The nanobody covers a largely helical surface of a SnoaL-like domain-containing protein from Pseudomonadota. Methionine and leucine side chains form a hydrophobic patch there, bordered by acidic residues, arginines and aromatic rings. The structures are computed rather than measured, and every statement about binding is a prediction drawn from scoring a modeled interface.

Target sequence: MTDAEKQTFVDRFAAAWAAKDGAAFLALWHPEGQLHYPFANRVIRGDEIGMLNDLTKVNAPHLTWSLVGWTTRGEVVVIEWESSNRYGEHLVTWRGVDKLTLRDGRIIEEVVYADTAPLQALRQGKPFDALIQLPN

Starting nanobody: EVQLVESGGGLVQPGGSLTLSCAASGFTISKYFMAWYRQAPGKKRELVAGISTAGTTYYDDSVKGRFTISRDNAKNSVYLQMNSLRAEDTAVYYCARLKWILGDFTYDVWGQGTLVTVSS

This is the structural model for those sequences.
Amino acid sequence: MTDAEKQTFVDRFAAAWAAKDGAAFLALWHPEGQLHYPFANRVIRGDEIGMLNDLTKVNAPHLTWSLVGWTTRGEVVVIEWESSNRYGEHLVTWRGVDKLTLRDGRIIEEVVYADTAPLQALRQGKPFDALIQLPN
Amino acid sequence: EVQLVESGGGLVQPGGSLTLSCAASGFTISKYFMAWYRQAPGKKRELVAGISTAGTTYYDDSVKGRFTISRDNAKNSVYLQMNSLRAEDTAVYYCARLKWILGDFTYDVWGQGTLVTVSS
């Protein structure tokens, strides 16, 4: 893919996540594509790839997803993002990076690397700021 | 206790049909994404079909047009209608509940499975 084609791909990727649109997200994928998500105990494939977007729309409708930047080498595209959601009186923000390997202009592999501390705090019912305490 | 119990498996000839049922107890399925997985001998457990709380359905490409997932919230049950069965559909079929919390995408309750054998 050219740099212009990669920019179009990144714009579509970001738009699918901003809209929480599972069908639009799945359309970017190779049929044999594999998604490695840090809180899934399995490799995600097939129609399940778009389920993450769709379930986010239903269960976390106010969650935001923003493109921070991206870079590329060969058939690899790395997308940096930031997400926010409200937990009680706190706006919790976390960042991550998706490493995307493309085949024929479609995702054959995605590996998600995310700051999991805010998500673990939400799962434990703790404010994020209570978990970021440096030792004395 | 939270349980999923599958039923309806058996031996069927190629081209035949079966309906699998999954009865839930200890929770109400109305709040959960529900799925069918299968595991053939020597293979990893794979998604077959899923259904959202709103009734949106998801299928593996190998079963599209042949299998139909449905839910009946009043009976607290999920179903898999399997038509035009093929030998490669032979597997243990599992019902599962998706635990979705922001940043978690894990099936946390599984049934014991029901065996489907497609043999001529």

Residues are numbered sequentially along each chain, without an antibody scheme. Initially, the binder's Phe33 in CDR1, Tyr58 in CDR2 and Trp100 in CDR3 lie along the target stretch from Asp47 to Asn59. Every mutation is in the binder, and each variant is compared with the parent sequence, the best design up to that point.

What does Leu98→Ile/Gly103→Ala do in CDR3? Predicted binding is far stronger. Leu98 only grazes target Arg42 and Leu55, whereas Ile98 rests against Leu55. Gly103 hardly reaches the target, but alanine's methyl group meets its Trp94 and Leu119. The pose shifts, and binder Phe33 gains target Asp54 and Val58 while binder Phe105 loses several partners. Better hydrophobic fit is a likely reason, though neither mutation can be credited alone. Both are carried forward.

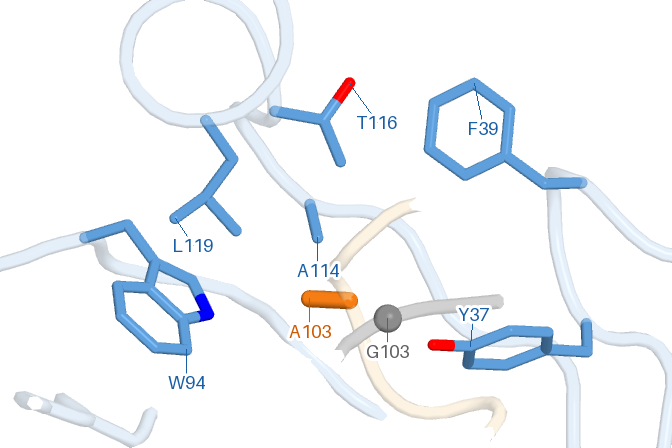
Gly103→Ala, with the old residue in gray, the new in orange, and target residues including Phe39, Trp94 and Leu119 in blue. The close-ups each come from a single predicted structure, whose polar contacts are dashed; the text counts only contacts that most of the models share.

How does Thr56→Lys fare in CDR2? It is predicted to boost binding. Threonine has no stable contact with the target, while the longer, positively charged lysine forms a salt bridge with target Asp54. That pairing probably explains the gain, and Lys56 joins the parent sequence.

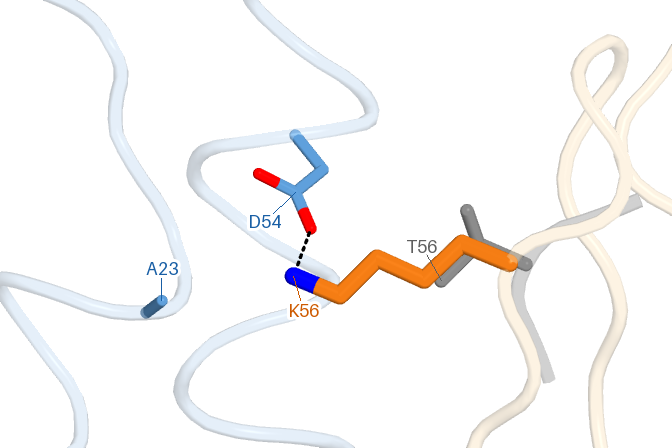
Thr56→Lys with target Ala23 and Asp54.

What follows from Phe33→Arg in CDR1? Predicted affinity decreases sharply. The phenyl ring lies against target Met51, Asp54, Leu55 and Val58, and with arginine the binder cannot be placed reliably. A charged group probably suits this mostly nonpolar helical face poorly, even with an aspartate nearby.

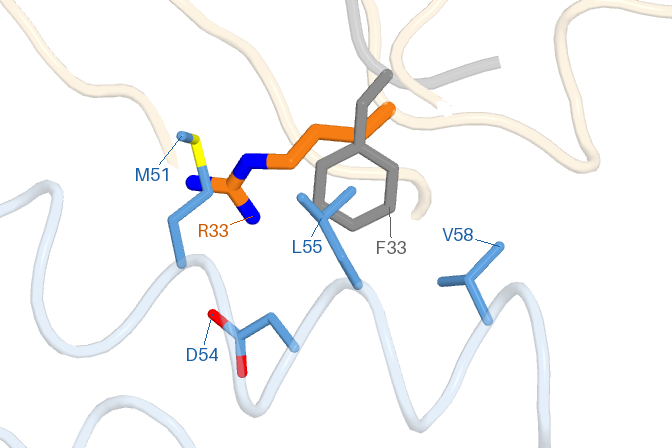
Phe33→Arg with target Met51, Asp54, Leu55 and Val58.

And Tyr58→Lys in CDR2? The variant is far inferior by the score. Tyrosine contacts target Asp47, Met51 and Asp54 and hydrogen-bonds to Asp54, whereas the lysine variant has no dependable pose. Complementary charge seems a poor substitute for the ring and its hydroxyl.

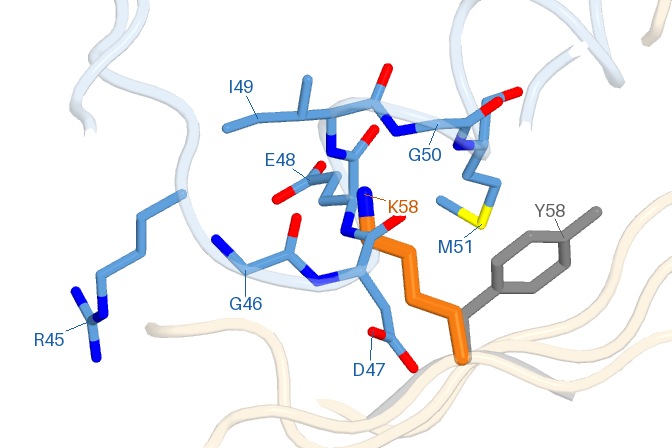
Tyr58→Lys, with the variant laid onto the earlier pose, beside target Asp47, Glu48 and Met51.

What happens with Thr53→Asp/Asp104→Leu, in CDR2 and CDR3? Predicted binding is weaker. Position 53 only brushes target Val58 with either side chain. Leu104 exchanges aspartate's marginal contact with target Arg123 for packing against target Tyr37 and Phe39, and binder Ile98 and Trp100 also gain contacts. These additions do not explain the decline, and neither mutation is kept.

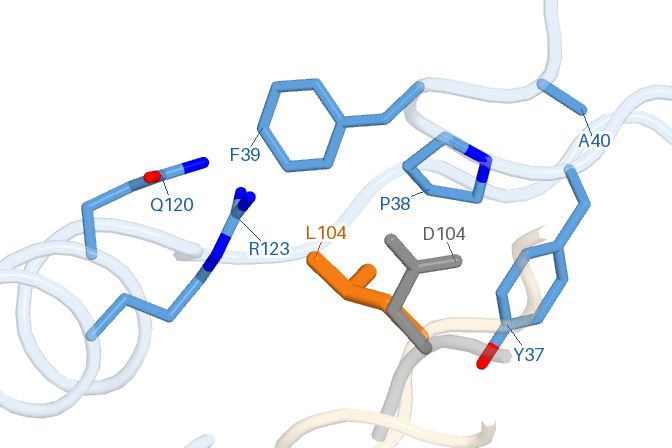
Asp104→Leu with target Tyr37, Phe39 and Arg123.

How does Gly50→Ile/Leu102→Ile compare? Predicted affinity is about unchanged. In CDR2, Ile50 settles against target Met51, which glycine scarcely reaches. In CDR3, Leu102 only skims target Phe39, while in the shifted pose Ile102 meets target Tyr87, Leu119, Leu122 and Arg123 and makes a backbone hydrogen bond to Tyr87. More contacts need not mean a better design, and the parent sequence stays.

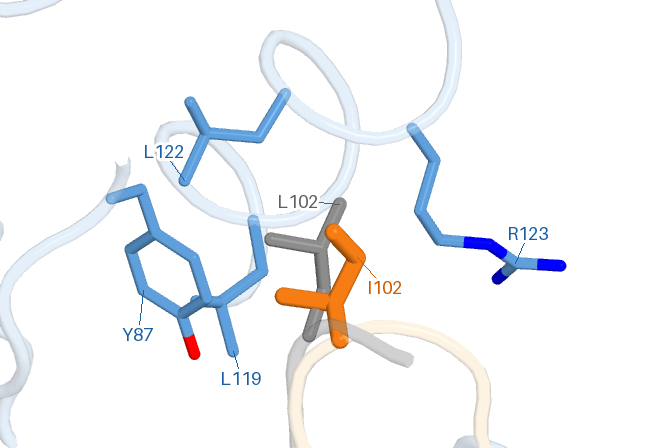
Leu102→Ile with target Tyr87, Leu119, Leu122 and Arg123.

What is the effect of Lys56→Ser/Ala103→Gly? The pair is predicted to diminish binding greatly. Serine gives up the salt bridge to target Asp54. Ala103, which sits against target Phe39 in the current parent's model, becomes a glycine with only faint contacts to target Leu63, Trp94 and Leu119. Both losses may matter, as may a more flexible CDR3, but their shares cannot be separated.

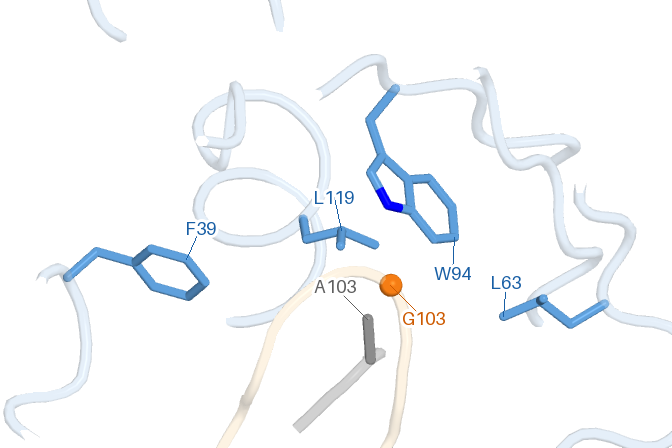
Ala103→Gly with target Phe39, Leu63, Trp94 and Leu119.

What about Asp104→Lys in CDR3? Predicted binding is much weaker. Aspartate lies at the fringe of target Arg123, whereas lysine leans on target Phe39, and binder Tyr58 loses its contact with target Asp47. Together with the earlier leucine variant, this suggests that a negative charge is useful near the arginine even without close contact.

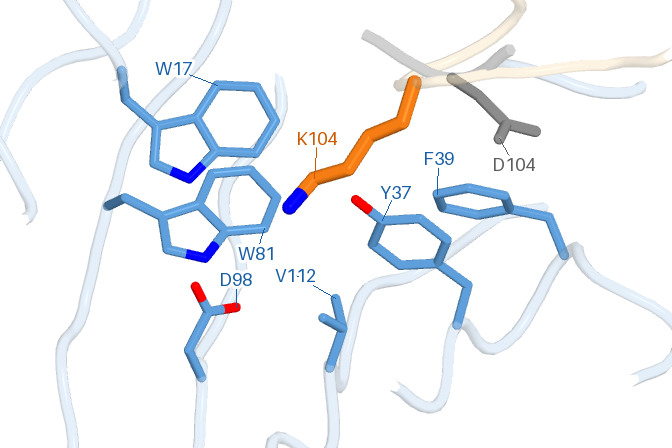
Asp104→Lys, with the old binder laid onto the new pose, beside target Trp17, Tyr37 and Phe39.

Where does Phe33→Leu/Tyr107→Trp lead? It is predicted to be highly damaging. In the parent sequence, Phe33 covers the target helix around Met51 and Leu55, while Tyr107 in CDR3 has no persistent partner. The variant yields no trustworthy pose. Loss of the phenyl ring is a plausible cause, but this pair cannot rule out the bulkier tryptophan.

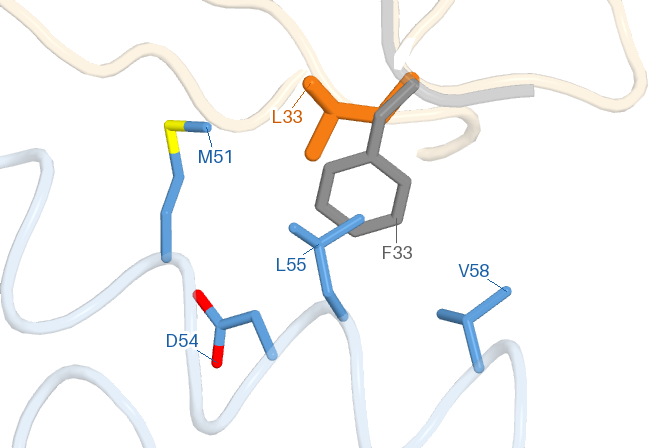
Phe33→Leu with target Met51, Asp54, Leu55 and Val58.

What comes of Phe105→Tyr in CDR3? Predicted affinity increases. In the parent's model, phenylalanine contacts target Tyr37. With tyrosine the pose shifts, and the residue hydrogen-bonds to target Arg42 and Glu48 while lying against Arg42, Leu52 and Leu55. Binder Ile98, Trp100 and Ile101 pick up target Met51, Thr56 and Arg123, respectively. A ring with a polar tip appears to suit this boundary between nonpolar and charged surface, and Tyr105 is carried forward.

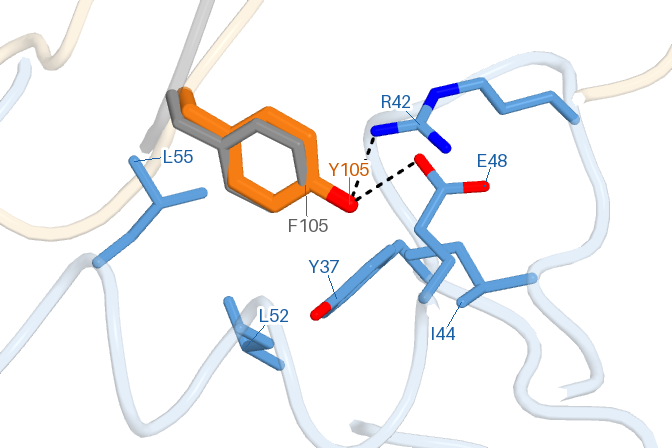
Phe105→Tyr with target Tyr37, Arg42, Glu48, Leu52 and Leu55.

How does the design respond to Ser52→Leu in CDR2? By the score, it is far inferior. Serine makes no lasting contact, and leucine reaches target Leu55. However, the binder moves, separating its Ile98 from target Met51 and its Trp100 from target Thr56 and Asn59, while new framework contacts form. The added bulk may push CDR3 out of place.

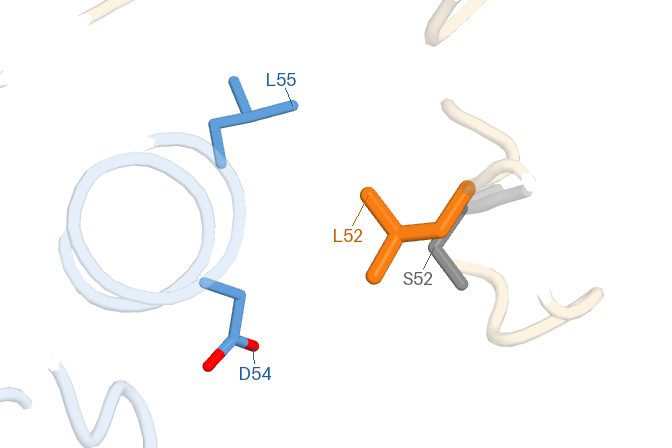
Ser52→Leu with target Asp54 and Leu55.

What does Phe33→Leu do alone? It is predicted to diminish binding sharply. Leucine keeps target Met51 and Leu55 but loses Asp54 and Val58. The pose changes and several CDR3 contacts disappear, although binder Asp104 gains a salt bridge to target Arg123. Hydrophobicity alone seems insufficient here, probably because a broad ring spans more of the helix.

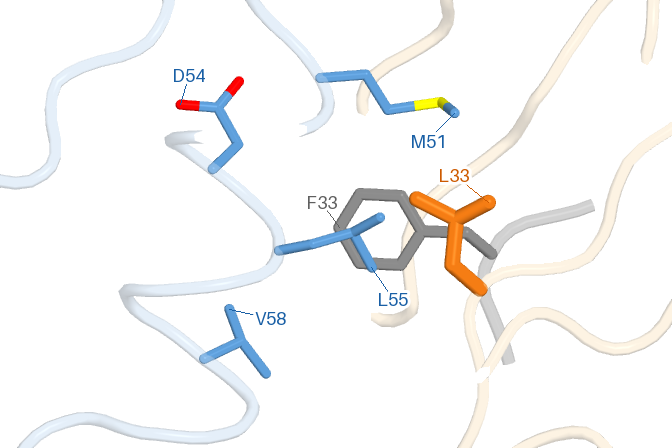
Phe33→Leu beside target Met51, Asp54, Leu55 and Val58.

And Tyr58→Leu in CDR2? Predicted binding is far weaker. No reliable pose emerges, so the new contacts are unknown. Leucine cannot reproduce tyrosine's side-chain hydrogen bond to target Asp54 and offers no flat face to target Asp47 and Met51, either of which could account for the result.

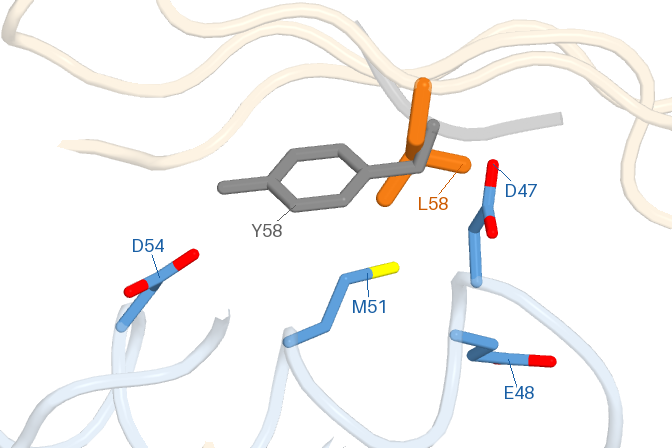
Tyr58→Leu with target Asp47, Glu48, Met51 and Asp54.

What results from Phe33→Ala/Ala103→Phe? Predicted affinity decreases greatly. Of the ring's contacts at position 33, alanine retains only a glancing one with target Leu55. Phe103 extends beyond alanine's current partner, target Trp94, to reach target Tyr37, Phe39 and Leu119, with a backbone hydrogen bond to Tyr37. The other variants at position 33 point to that missing ring as the likely cause, leaving the separate effect of Phe103 unknown.

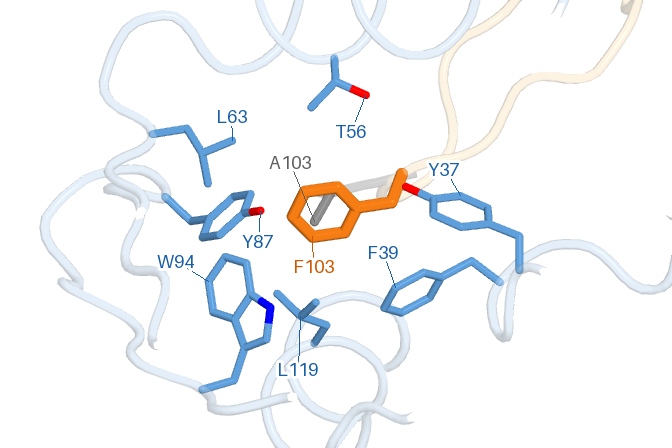
Ala103→Phe with target Tyr37, Phe39, Trp94 and Leu119.

How does Leu102→Phe fare in CDR3? It is predicted to be tolerated, with essentially no change. Leu102 now contacts target Tyr87, Leu119, Leu122 and Arg123, and phenylalanine keeps all but Leu119. Both make a backbone hydrogen bond to Tyr87, as isoleucine does, which may help explain why this site accepts different hydrophobic shapes. The parent sequence retains leucine.

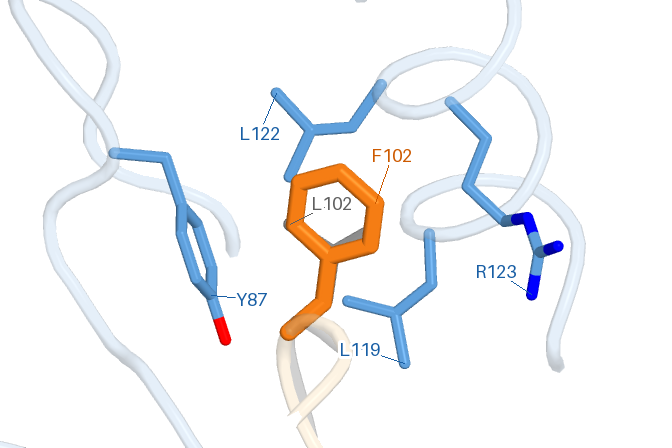
Leu102→Phe with target Tyr87, Leu119, Leu122 and Arg123.

What happens with Trp100→Arg in CDR3? Predicted binding is weaker. Tryptophan spreads over target Leu55, Thr56, Asn59 and Ala60. Arginine still lies against Leu55 and Thr56, adding a hydrogen bond to Thr56 and a backbone one to Asn59, while neighboring CDR3 contacts rearrange. The new polar bonds apparently do not repay the loss of the indole's broad surface.

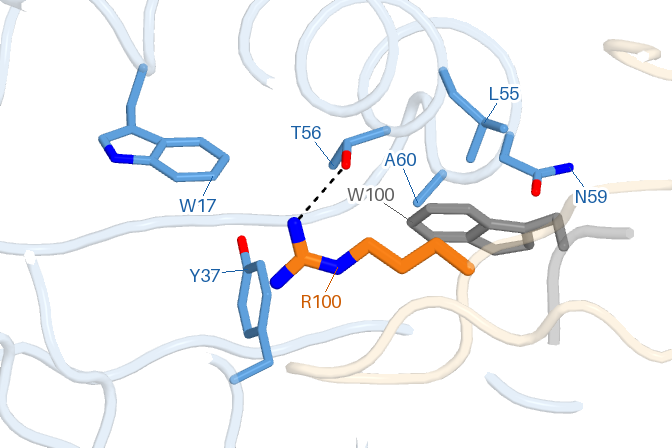
Trp100→Arg with target Leu55, Thr56, Asn59 and Ala60.

And what of Trp100→His? The mutation is predicted to be damaging. Histidine only skims target Leu55 and Thr56, the pose shifts, and binder Ile98, Ile101 and Leu102 lose contacts. Its smaller, more polar ring probably cannot fill the space that tryptophan occupies.

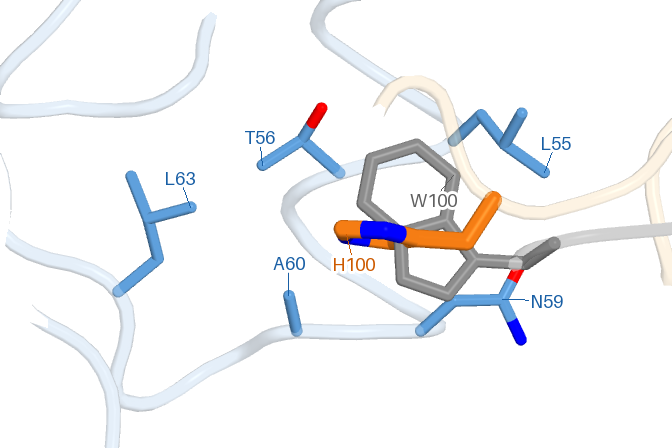
Trp100→His with target Leu55, Thr56, Asn59 and Ala60.

How does Tyr58→Ile/Tyr105→Leu compare? It is far inferior by the score. Ile58 contacts target Glu48 and Met51 but lacks the hydrogen bond to Asp54. In a shifted pose, Leu105 lies by target Tyr87, Leu119 and Leu122, without tyrosine's bonds to target Arg42 and Glu48. The tyrosines may help fix the binder's orientation, though this variant does not separate their contributions.

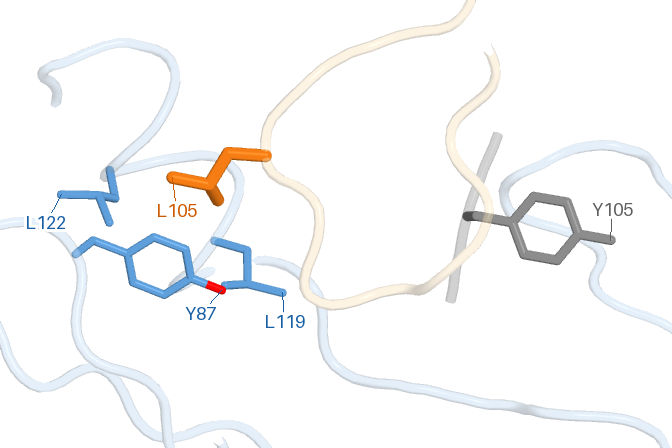
Tyr105→Leu, with the old binder laid onto the new pose, beside target Tyr87, Leu119 and Leu122.

The best design overall carries Thr56→Lys/Leu98→Ile/Gly103→Ala/Phe105→Tyr. Its predicted binding is far stronger than that of the starting nanobody, and its interface is modeled with confidence.

Final sequence: EVQLVESGGGLVQPGGSLTLSCAASGFTISKYFMAWYRQAPGKKRELVAGISTAGKTYYDDSVKGRFTISRDNAKNSVYLQMNSLRAEDTAVYYCARIKWILADYTYDVWGQGTLVTVSS

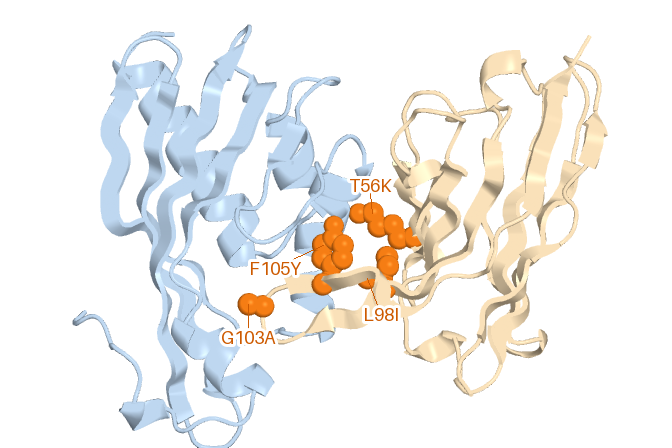
The whole final complex, with the target in pale blue, the binder in pale orange and the side chains that differ from the start as orange spheres.

The predictions favor a binder that lays aromatic side chains along the target surface around Met51 and Leu55. On the binder, this means phenylalanine at 33, tryptophan at 100, and tyrosines at 58 and 105, which combine packing with hydrogen bonds, the former to target Asp54 and the latter to target Arg42 and Glu48. At the acidic rim, binder Lys56 pairs with target Asp54, and the unchanged framework Lys64 pairs with target Asp47. Within CDR3, Ile98 and Ala103 are favored as a pair, position 102 appears to accept several sizable hydrophobic residues, and position 104 is best left as aspartate among the residues tried.

The predictions argue against replacing the aromatic anchors with smaller or charged side chains, putting a bulky leucine at binder position 52, or reversing the charge at 104. Added contacts are a poor guide by themselves, especially when they come at the expense of those along the target helix.